# A helical minibinder against guanylate kinase

The starting design was a 70-residue minibinder whose two helices lay across a loop-rich surface of guanylate kinase from Bacillota.

Target sequence: MHYNFTMIILVGASASGKTATALKLASKFNLSKAVTSTTRQKRIGECDGVDYFFISKEEFLKRKENNEFVETTIYNNNYYGCGINQVADDKIIVLDPNGLHAFLKLKNRHVVSFLILCDEKKRKERMYSRGDKEEKIVERLRNDVNDFDNKKIGKTDFVVDTSNLSIEETADKIYELYIDKIKSN

Starting design: MSPEERRKEFEELVRQLANKRERMMNRIARYYEQVGEPDPKLFLSFVEAELRQFPGLMQQFLQKLKKLFQ

Predicted structure:
Amino acid sequence: MHYNFTMIILVGASASGKTATALKLASKFNLSKAVTSTTRQKRIGECDGVDYFFISKEEFLKRKENNEFVETTIYNNNYYGCGINQVADDKIIVLDPNGLHAFLKLKNRHVVSFLILCDEKKRKERMYSRGDKEEKIVERLRNDVNDFDNKKIGKTDFVVDTSNLSIEETADKIYELYIDKIKSN
Amino acid sequence: MSPEERRKEFEELVRQLANKRERMMNRIARYYEQVGEPDPKLFLSFVEAELRQFPGLMQQFLQKLKKLFQ
């Protein structure tokens, strides 16, 4: 089986820096973030086709029935999903473990996956500094222990410990590993 | 911000948008080349999704430019 395209997957616990790293990768190396579709209302300052594809619930459910999503989820009474039409070269996607497993099942596709590690103390500090409430921080840290257990997440192509790296240093390291991986294939 | 710093940021904004457009077009071209005769529904869905991103990117570019010159 030949892979037609390659993309980057980032997974990591809350406040690991995975989203900021994805944005840095996109801006510095001219990659594109995959755009998730959602049924929630667009907020002031968001742009359709950039932050999300904002679609109706009817359209979302129709596309889901037609198997047009790689993965879907429900959050706060709204649907979110990454369309198969987002799986292409030079795309970056940030996923949770369930999303990673859904992407790994795709045929004729090659993904290079990265587990982003950051120590719990640093992640906790980031949550506080962005204004998260104490109760939510405790809940997220507890859920992250369960969700990112090695047994549940399985193997990624790479594991990157970012505890002592800046976002830019992390993005540079990921891009080097990505390029080396796709060149060896 | 100095005039030189503003110029460098402007040039970076232009470069980023131009590169994203180029990569979008290349993804579309490579899809067709790799498949040959594509399934029309799948191909058009892919092309629509790629093209739908561009208006938002242009609007973000304008927003960043306005902020740079305020």
């Amino acid at each position: 089986m030949h892979y037609n395209f390659t993309m980057i997957i980032l997974v990591g616990a809350s406040a690991s820096g995975k989203t900021a790293t994805a944005l840095k990768l996109a801006s510095k190396f001219n990659l594109s973030k995959a755009v998730t579709s959602t049924t929630r209302q667009k907020r002031i300052g968001e742009c359709d086709g950039v932050d999300y594809f904002f679609i109706s619930k009817e359209e979302f459910l129709k596309r889901k029935e037609n198997n047009e999503f790689v993965e879907t989820t429900i959050y706060n009474n709204n649907y979110y999903g990454c369309g198969i039409n987002q799986v292409a070269d030079d795309k970056i996607i940030v996923l949770d473990p369930n999303g990673l497993h859904a992407f790994l099942k795709l045929k004729n596709r090659h993904v290079v996956s990265f587990l982003i590690l950051c120590d719990e103390k640093k992640r906790k500090e980031r949550m506080y500094s962005r204004g998260d409430k104490e109760e939510k921080i405790v809940e997220r840290l507890r859920n992250d222990v369960n969700d990112f257990d090695n047994k549940k997440i399985g193997k990624t192509d790479f594991v990157v410990d970012t505890s002592n790296l800046s976002i830019e240093e992390t993005a540079d390291k990921i891009y080097e590993l990505y390029i080396d991986k796709i060149k060896s294939n | 911000m100095s005039p030189e710093e503003r110029r460098k940021e402007f040039e970076e904004l232009v470069r980023q948008l131009a590169n994203k457009r180029e990569r979008m077009m290349n993804r579309i071209a490579r899809y067709y080349e790799q498949v040959g005769e594509p399934d029309p529904k799948l191909f058009l869905s892919f092309v629509e999704a790629e093209l739908r991103q561009f208006p938002g990117l242009m609007q973000q570019f304008l927003q960043k430019l306005k902020k740079l010159f305020q």

Every structure and effect on binding described here is a computational estimate, and none was measured.

On helix 1 of the binder, N19 and R23 hydrogen-bonded to target N30, and Q34 to the backbone of target N4. Binder R23 and R30 formed salt bridges with target D90 and D89, respectively, while binder R27 hydrogen-bonded to target S32, near the like charge of target K91.

On helix 2, binder S45, F46 and A49 sat against target N85 and A88, and binder E50 paired with target K91. Binder R52 engaged target D48, F53 and F54. Farther along, binder Q53, L57, Q59 and Q60 covered a patch that included target V35, C47, G49 and V50.

## The patch around target V50

The L57Q mutant was predicted to be tolerated, with no clear change from the starting design. Leucine had rested against target V50, whereas glutamine only grazed it, and binder Q34 lost its hydrogen bond to the target N4 backbone. The hydrophobic contact at position 57 apparently contributed little in this setting. The starting design remained the running best.

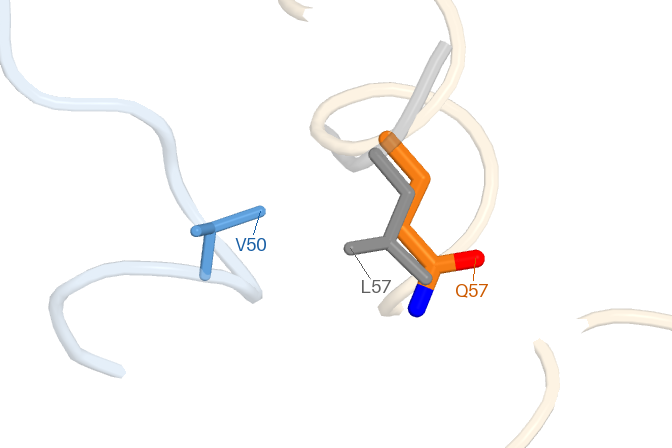
Binder replacement L57Q beside target V50, with the old side chain gray, the new one orange and the target blue. The close-ups each come from a single predicted structure, whose polar contacts are dashed; the text goes by what most predictions agree on, which may be fewer bonds.

Q60Y gave a predicted loss and was not kept. Glutamine had lain against target C47 and V50, but with tyrosine the binder could not be placed reliably on the target. A bulky, rigid ring may be hard to fit against this loop, although there were no dependable new contacts to confirm that.

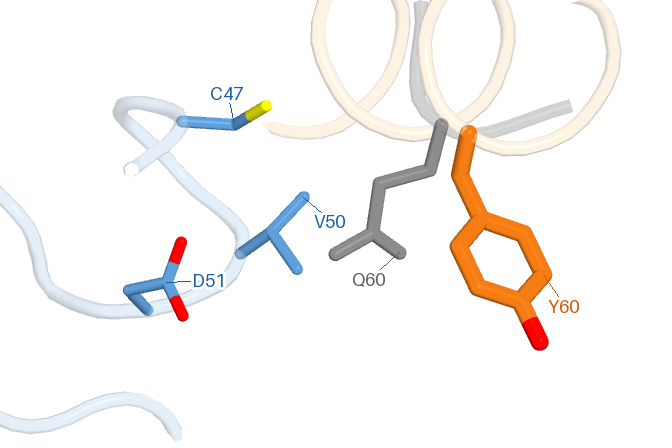
Binder replacement Q60Y with target C47, V50 and D51.

## The margins of the interface

D39N, in the loop joining the binder's helices, outperformed the starting design in silico. Aspartate had made no lasting target contact, and asparagine merely brushed target Y3. The larger changes occurred nearby, where binder Y31 settled against target A88 and binder L42 against target I84 and N85. Meanwhile, binder N19 lost contact with target N30, and binder R27 lost its hydrogen bond to target S32. Removing a negative charge while keeping the side chain's size may have let this end of the binder seat more closely. The D39N design became the running best.

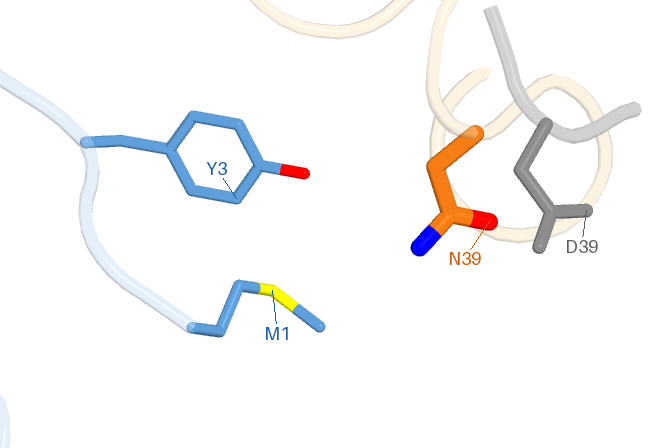
Binder replacement D39N with target M1 and Y3.

The L65V mutant was expected to be a weaker binder than the running best and was set aside. Neither side chain at this helix 2 position touched the target consistently. Even so, binder Y31 left target A88 and binder Q34 left target N4, while binder R27 and A49 regained some earlier contacts. Valine branches close to the backbone and suits helices less well than leucine, so the cost may have arisen within the binder's own fold.

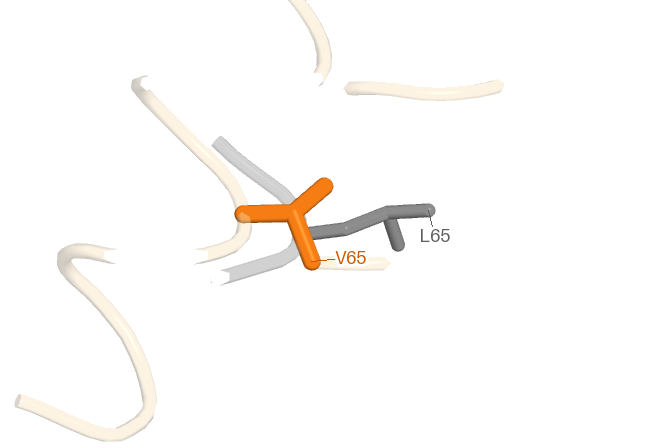
Binder replacement L65V, with no target residue near enough to be drawn.

## Helix 2 and the target stretch from G45 to F54

A49S/R52T/Q60Y produced a large predicted loss and was discarded. In the running best, binder A49 and R52 both leaned on target F53, and R52 also made a salt bridge with target D48 and a hydrogen bond to the target F54 backbone. Binder Q60 only skimmed target C47 and V50. The mutant had no well-defined binding arrangement. Threonine lacks arginine's charge and reach, but Q60Y had already unsettled the starting design by itself, so the loss could not be assigned to one replacement.

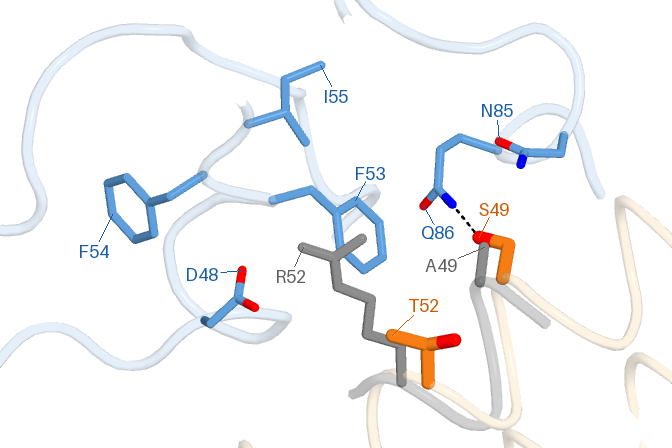
Binder replacements R52T and A49S with target D48, F53, F54, I55, N85 and Q86.

Q63R was neutral in silico. Where glutamine had no steady partner, the longer arginine reached the backbone of target G45 and formed a hydrogen bond. Such a bond at the rim may barely repay the cost of displacing water and ordering a flexible side chain. The running best still carried only D39N.

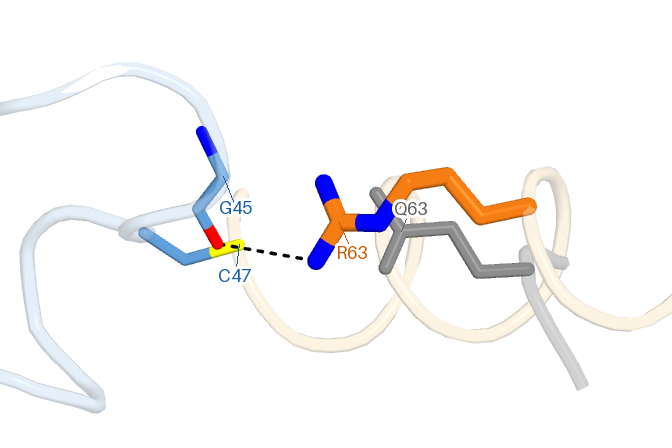
Binder replacement Q63R with target G45 and C47.

R52I was predicted to be severely damaging and was not retained. Without the arginine that had linked target D48, F53 and F54, the binder had no reliable placement. Isoleucine is hydrophobic and could in principle lie against an aromatic ring, but its side chain can form neither a salt bridge nor a hydrogen bond. Because nothing else was changed, this mutant identified R52 as a likely anchor, combining a long nonpolar stem with a charged, hydrogen-bonding tip.

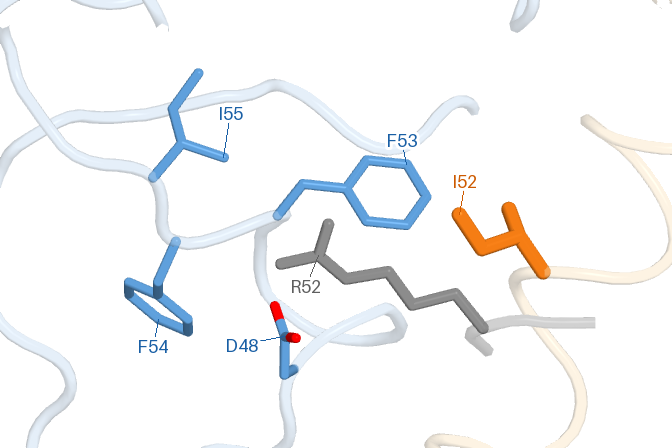
Binder replacement R52I with target D48, F53, F54 and I55.

R27V/S45V/R52H underperformed by a wide margin in silico, leaving the running best unchanged. Binder R27 had touched target S32 close to K91, binder S45 had hydrogen-bonded to target N85, and binder R52 had held target D48, F53 and F54. No trustworthy complex emerged for the mutant. Valine at 27 would remove a charge repulsion, but valine at 45 lacks serine's hydroxyl, and histidine is shorter than arginine and mostly uncharged. Losing R52 was a plausible cause, though either valine could have contributed.

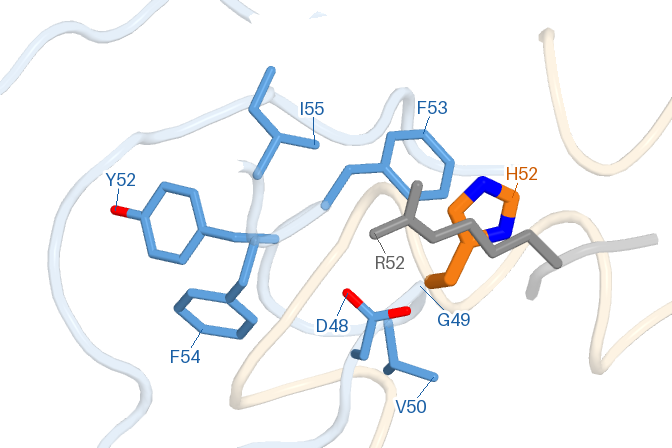
Binder replacement R52H, overlaid on the earlier design's pose, with target residues including D48, F53 and F54.

## The target's N-terminus and the stretch from I84 to D90

Q34K brought neither a predicted gain nor a loss and was not adopted. Like glutamine, lysine hydrogen-bonded to the target N4 backbone and lay against target F5. It added a salt bridge with target D89, but binder R30 lost its own bridge to that residue, and binder R23 lost its hydrogen bond to the target N30 backbone. The new ion pair seems to have simply replaced an existing one.

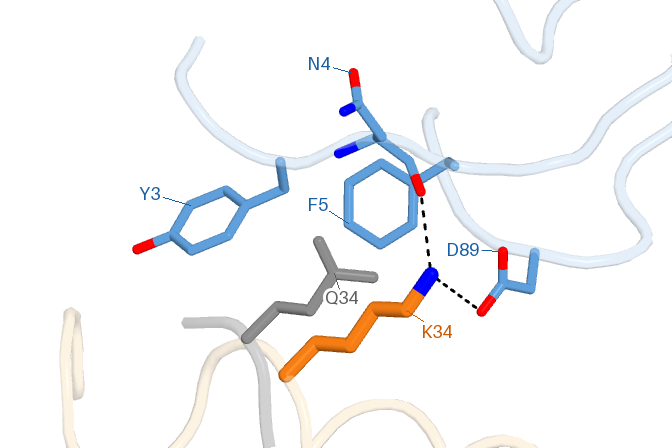
Binder replacement Q34K with target Y3, N4, F5 and D89.

With R23N/R30H/F46Y, the design was expected to be a weaker binder, and the running best stood. Binder N23 still hydrogen-bonded to target N30 but lacked arginine's salt bridge with target D90. Binder H30 offered a hydrogen bond to target D89 in place of bridges to D89 and D90. Binder Y46 stayed against target N85, exchanging contact with target A88 for a hydrogen bond to the target V87 backbone. Poorer charge complementarity with the acidic loop was a reasonable explanation, but the replacements were not tested separately.

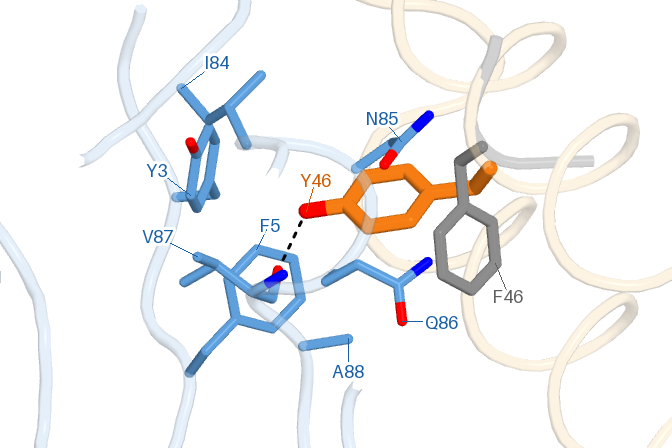
Binder replacement F46Y with target residues including N85, V87 and A88.

A large predicted loss followed L42K, which was dropped. Leucine had nestled against target I84 and N85, whereas lysine found no stable partner. Binder Y31 also parted from target A88, binder A49 from target F53, and binder R30 from target D90, although binder N19 and R27 recovered contacts. A charged side chain probably preferred water to this partly nonpolar patch, removing a support for the surrounding interface.

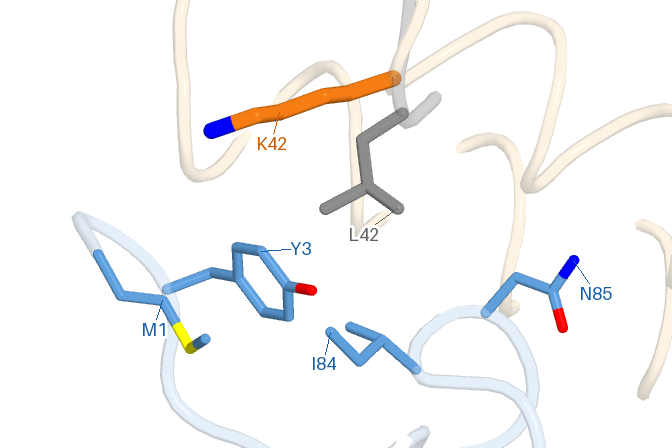
Binder replacement L42K with target M1, Y3, I84 and N85.

A49G was predicted to be damaging and was not carried forward. Alanine's methyl group had touched target F53. Glycine instead made a backbone hydrogen bond to target Q86, and the binder shifted: its Y31 moved from target F5 and A88 to target Y3, and its R30 lost the bridge to target D90. Even a methyl group may help hold a helix in register, and glycine's flexibility could also have loosened helix 2.

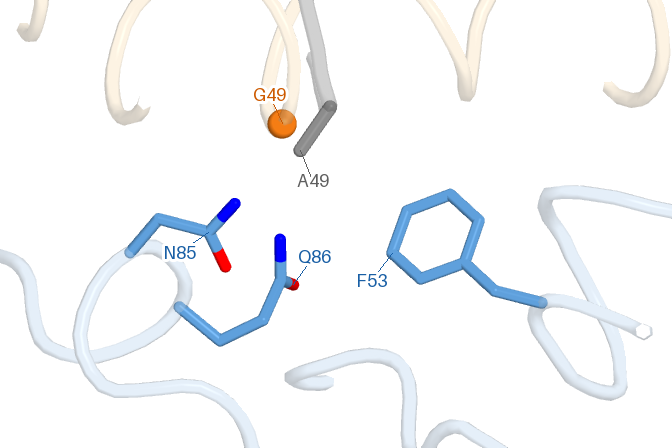
Binder replacement A49G with target F53, N85 and Q86.

## The two helices and their connecting loop

P3A/P55K/Q63R gave a large predicted gain. Binder positions 3 and 55 had no persistent target contact before or after, while R63 again hydrogen-bonded to the target G45 backbone. Binder Q53 gained a hydrogen bond to the target K33 backbone and contact with target V35, and binder Q60 closed onto target V50.

Q63R alone had been neutral in the same background, so one or both proline replacements appeared necessary, perhaps acting together with it. Proline cannot donate a backbone hydrogen bond, and removing it from within helix 2 may have improved the fit of neighboring residues, but no mutant isolated that effect. All three replacements joined D39N in the running best.

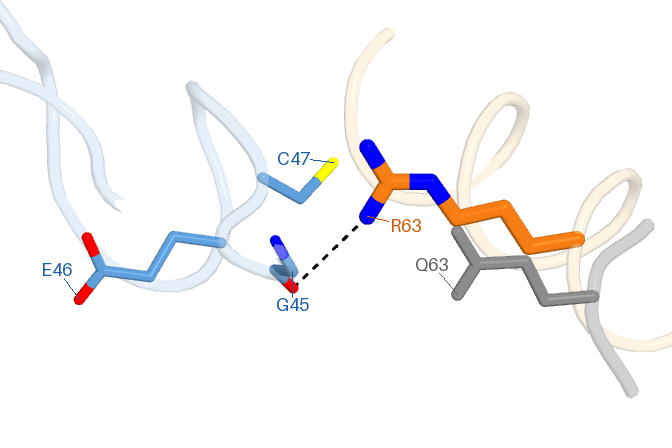
Binder replacement Q63R with target G45, E46 and C47.

The R23T/G56N/Q60V mutant was expected to be a much weaker binder than this running best and was rejected. Binder T23 still touched target N30 but lost arginine's hydrogen bond to its backbone. At position 56, where glycine had only skimmed the target, asparagine hydrogen-bonded to the target D48 backbone and met target V50. Binder V60 lost glutamine's contacts with target C47 and V50. Binder R52 and R63 also lost their hydrogen bonds to the target backbone, and binder L57 left target V50. Added bulk at 56 may have nudged helix 2 away, though its share could not be separated from the others.

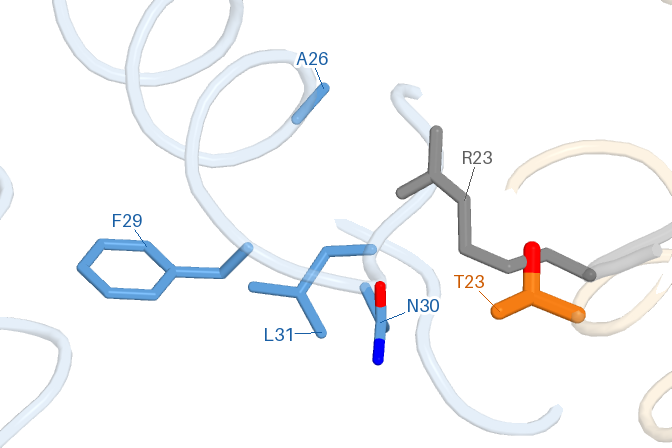
Binder replacement R23T with target A26, F29, N30 and L31.

N39F/L42Q/L57V underperformed in silico and did not displace the running best. Phenylalanine lost asparagine's faint contact with target Y3, glutamine at 42 met target M1 instead of N85, and the shorter valine scarcely reached target V50. Binder V35 also left target Y3, and binder A49 moved from target F53 to N85. The result agreed with a preference for leucine at 42, without establishing it as the cause.

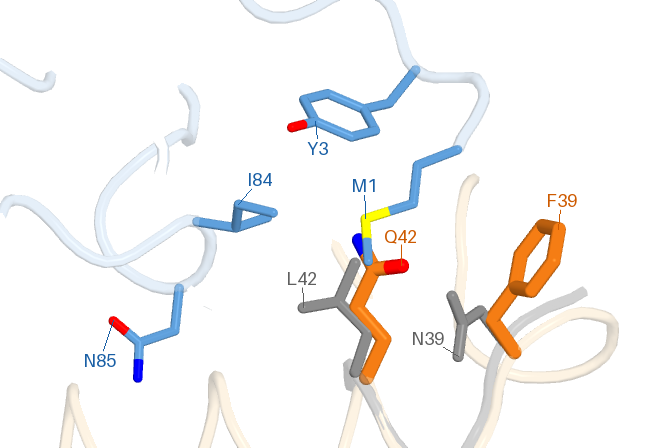
Binder replacements L42Q and N39F with target M1, Y3, I84 and N85.

## The interface as a whole

The best design overall was P3A/D39N/P55K/Q63R. It showed a large predicted gain over the start, with a confidently modelled interface.

Final design: MSAEERRKEFEELVRQLANKRERMMNRIARYYEQVGEPNPKLFLSFVEAELRQFKGLMQQFLRKLKKLFQ

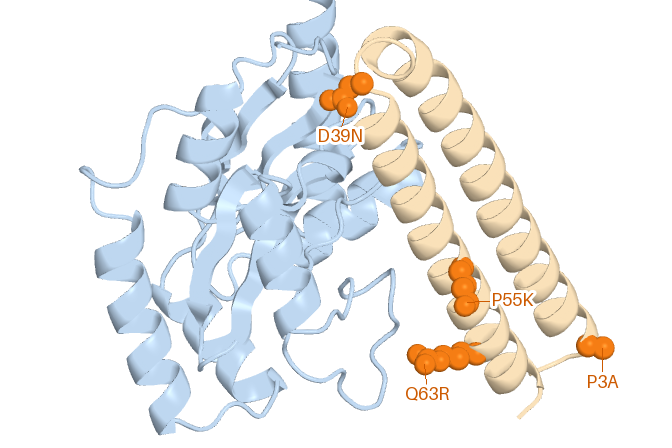
The final complex, with the target pale blue, the binder pale orange and the side chains that differ from the start as orange spheres.

For this target, the predictions most clearly favored arginine at binder position 52, spanning target D48, F53 and F54, and leucine at 42, beside target I84 and N85. They also preferred alanine to glycine at 49, against target F53. Less direct evidence, from combined replacements, supported arginines at 23 and 30, facing target N30 and the acidic D89 and D90. Binder Y31 and F46 supplied aromatic packing around target A88, while binder S45, E50 and Q53 provided polar contacts. Glutamine suited position 60, whereas positions 34, 57 and 63 each tolerated an alternative.

Away from the main contacts, the predictions favored neutral asparagine over aspartate at binder position 39, leucine over valine at 65, and alanine at 3 with lysine at 55 in place of prolines, in combination with R63. They argued against shortening R52, putting lysine at 42 or placing tyrosine at 60. An added hydrogen bond or salt bridge was not enough by itself: the favored designs preserved the central contacts while gaining packing around them.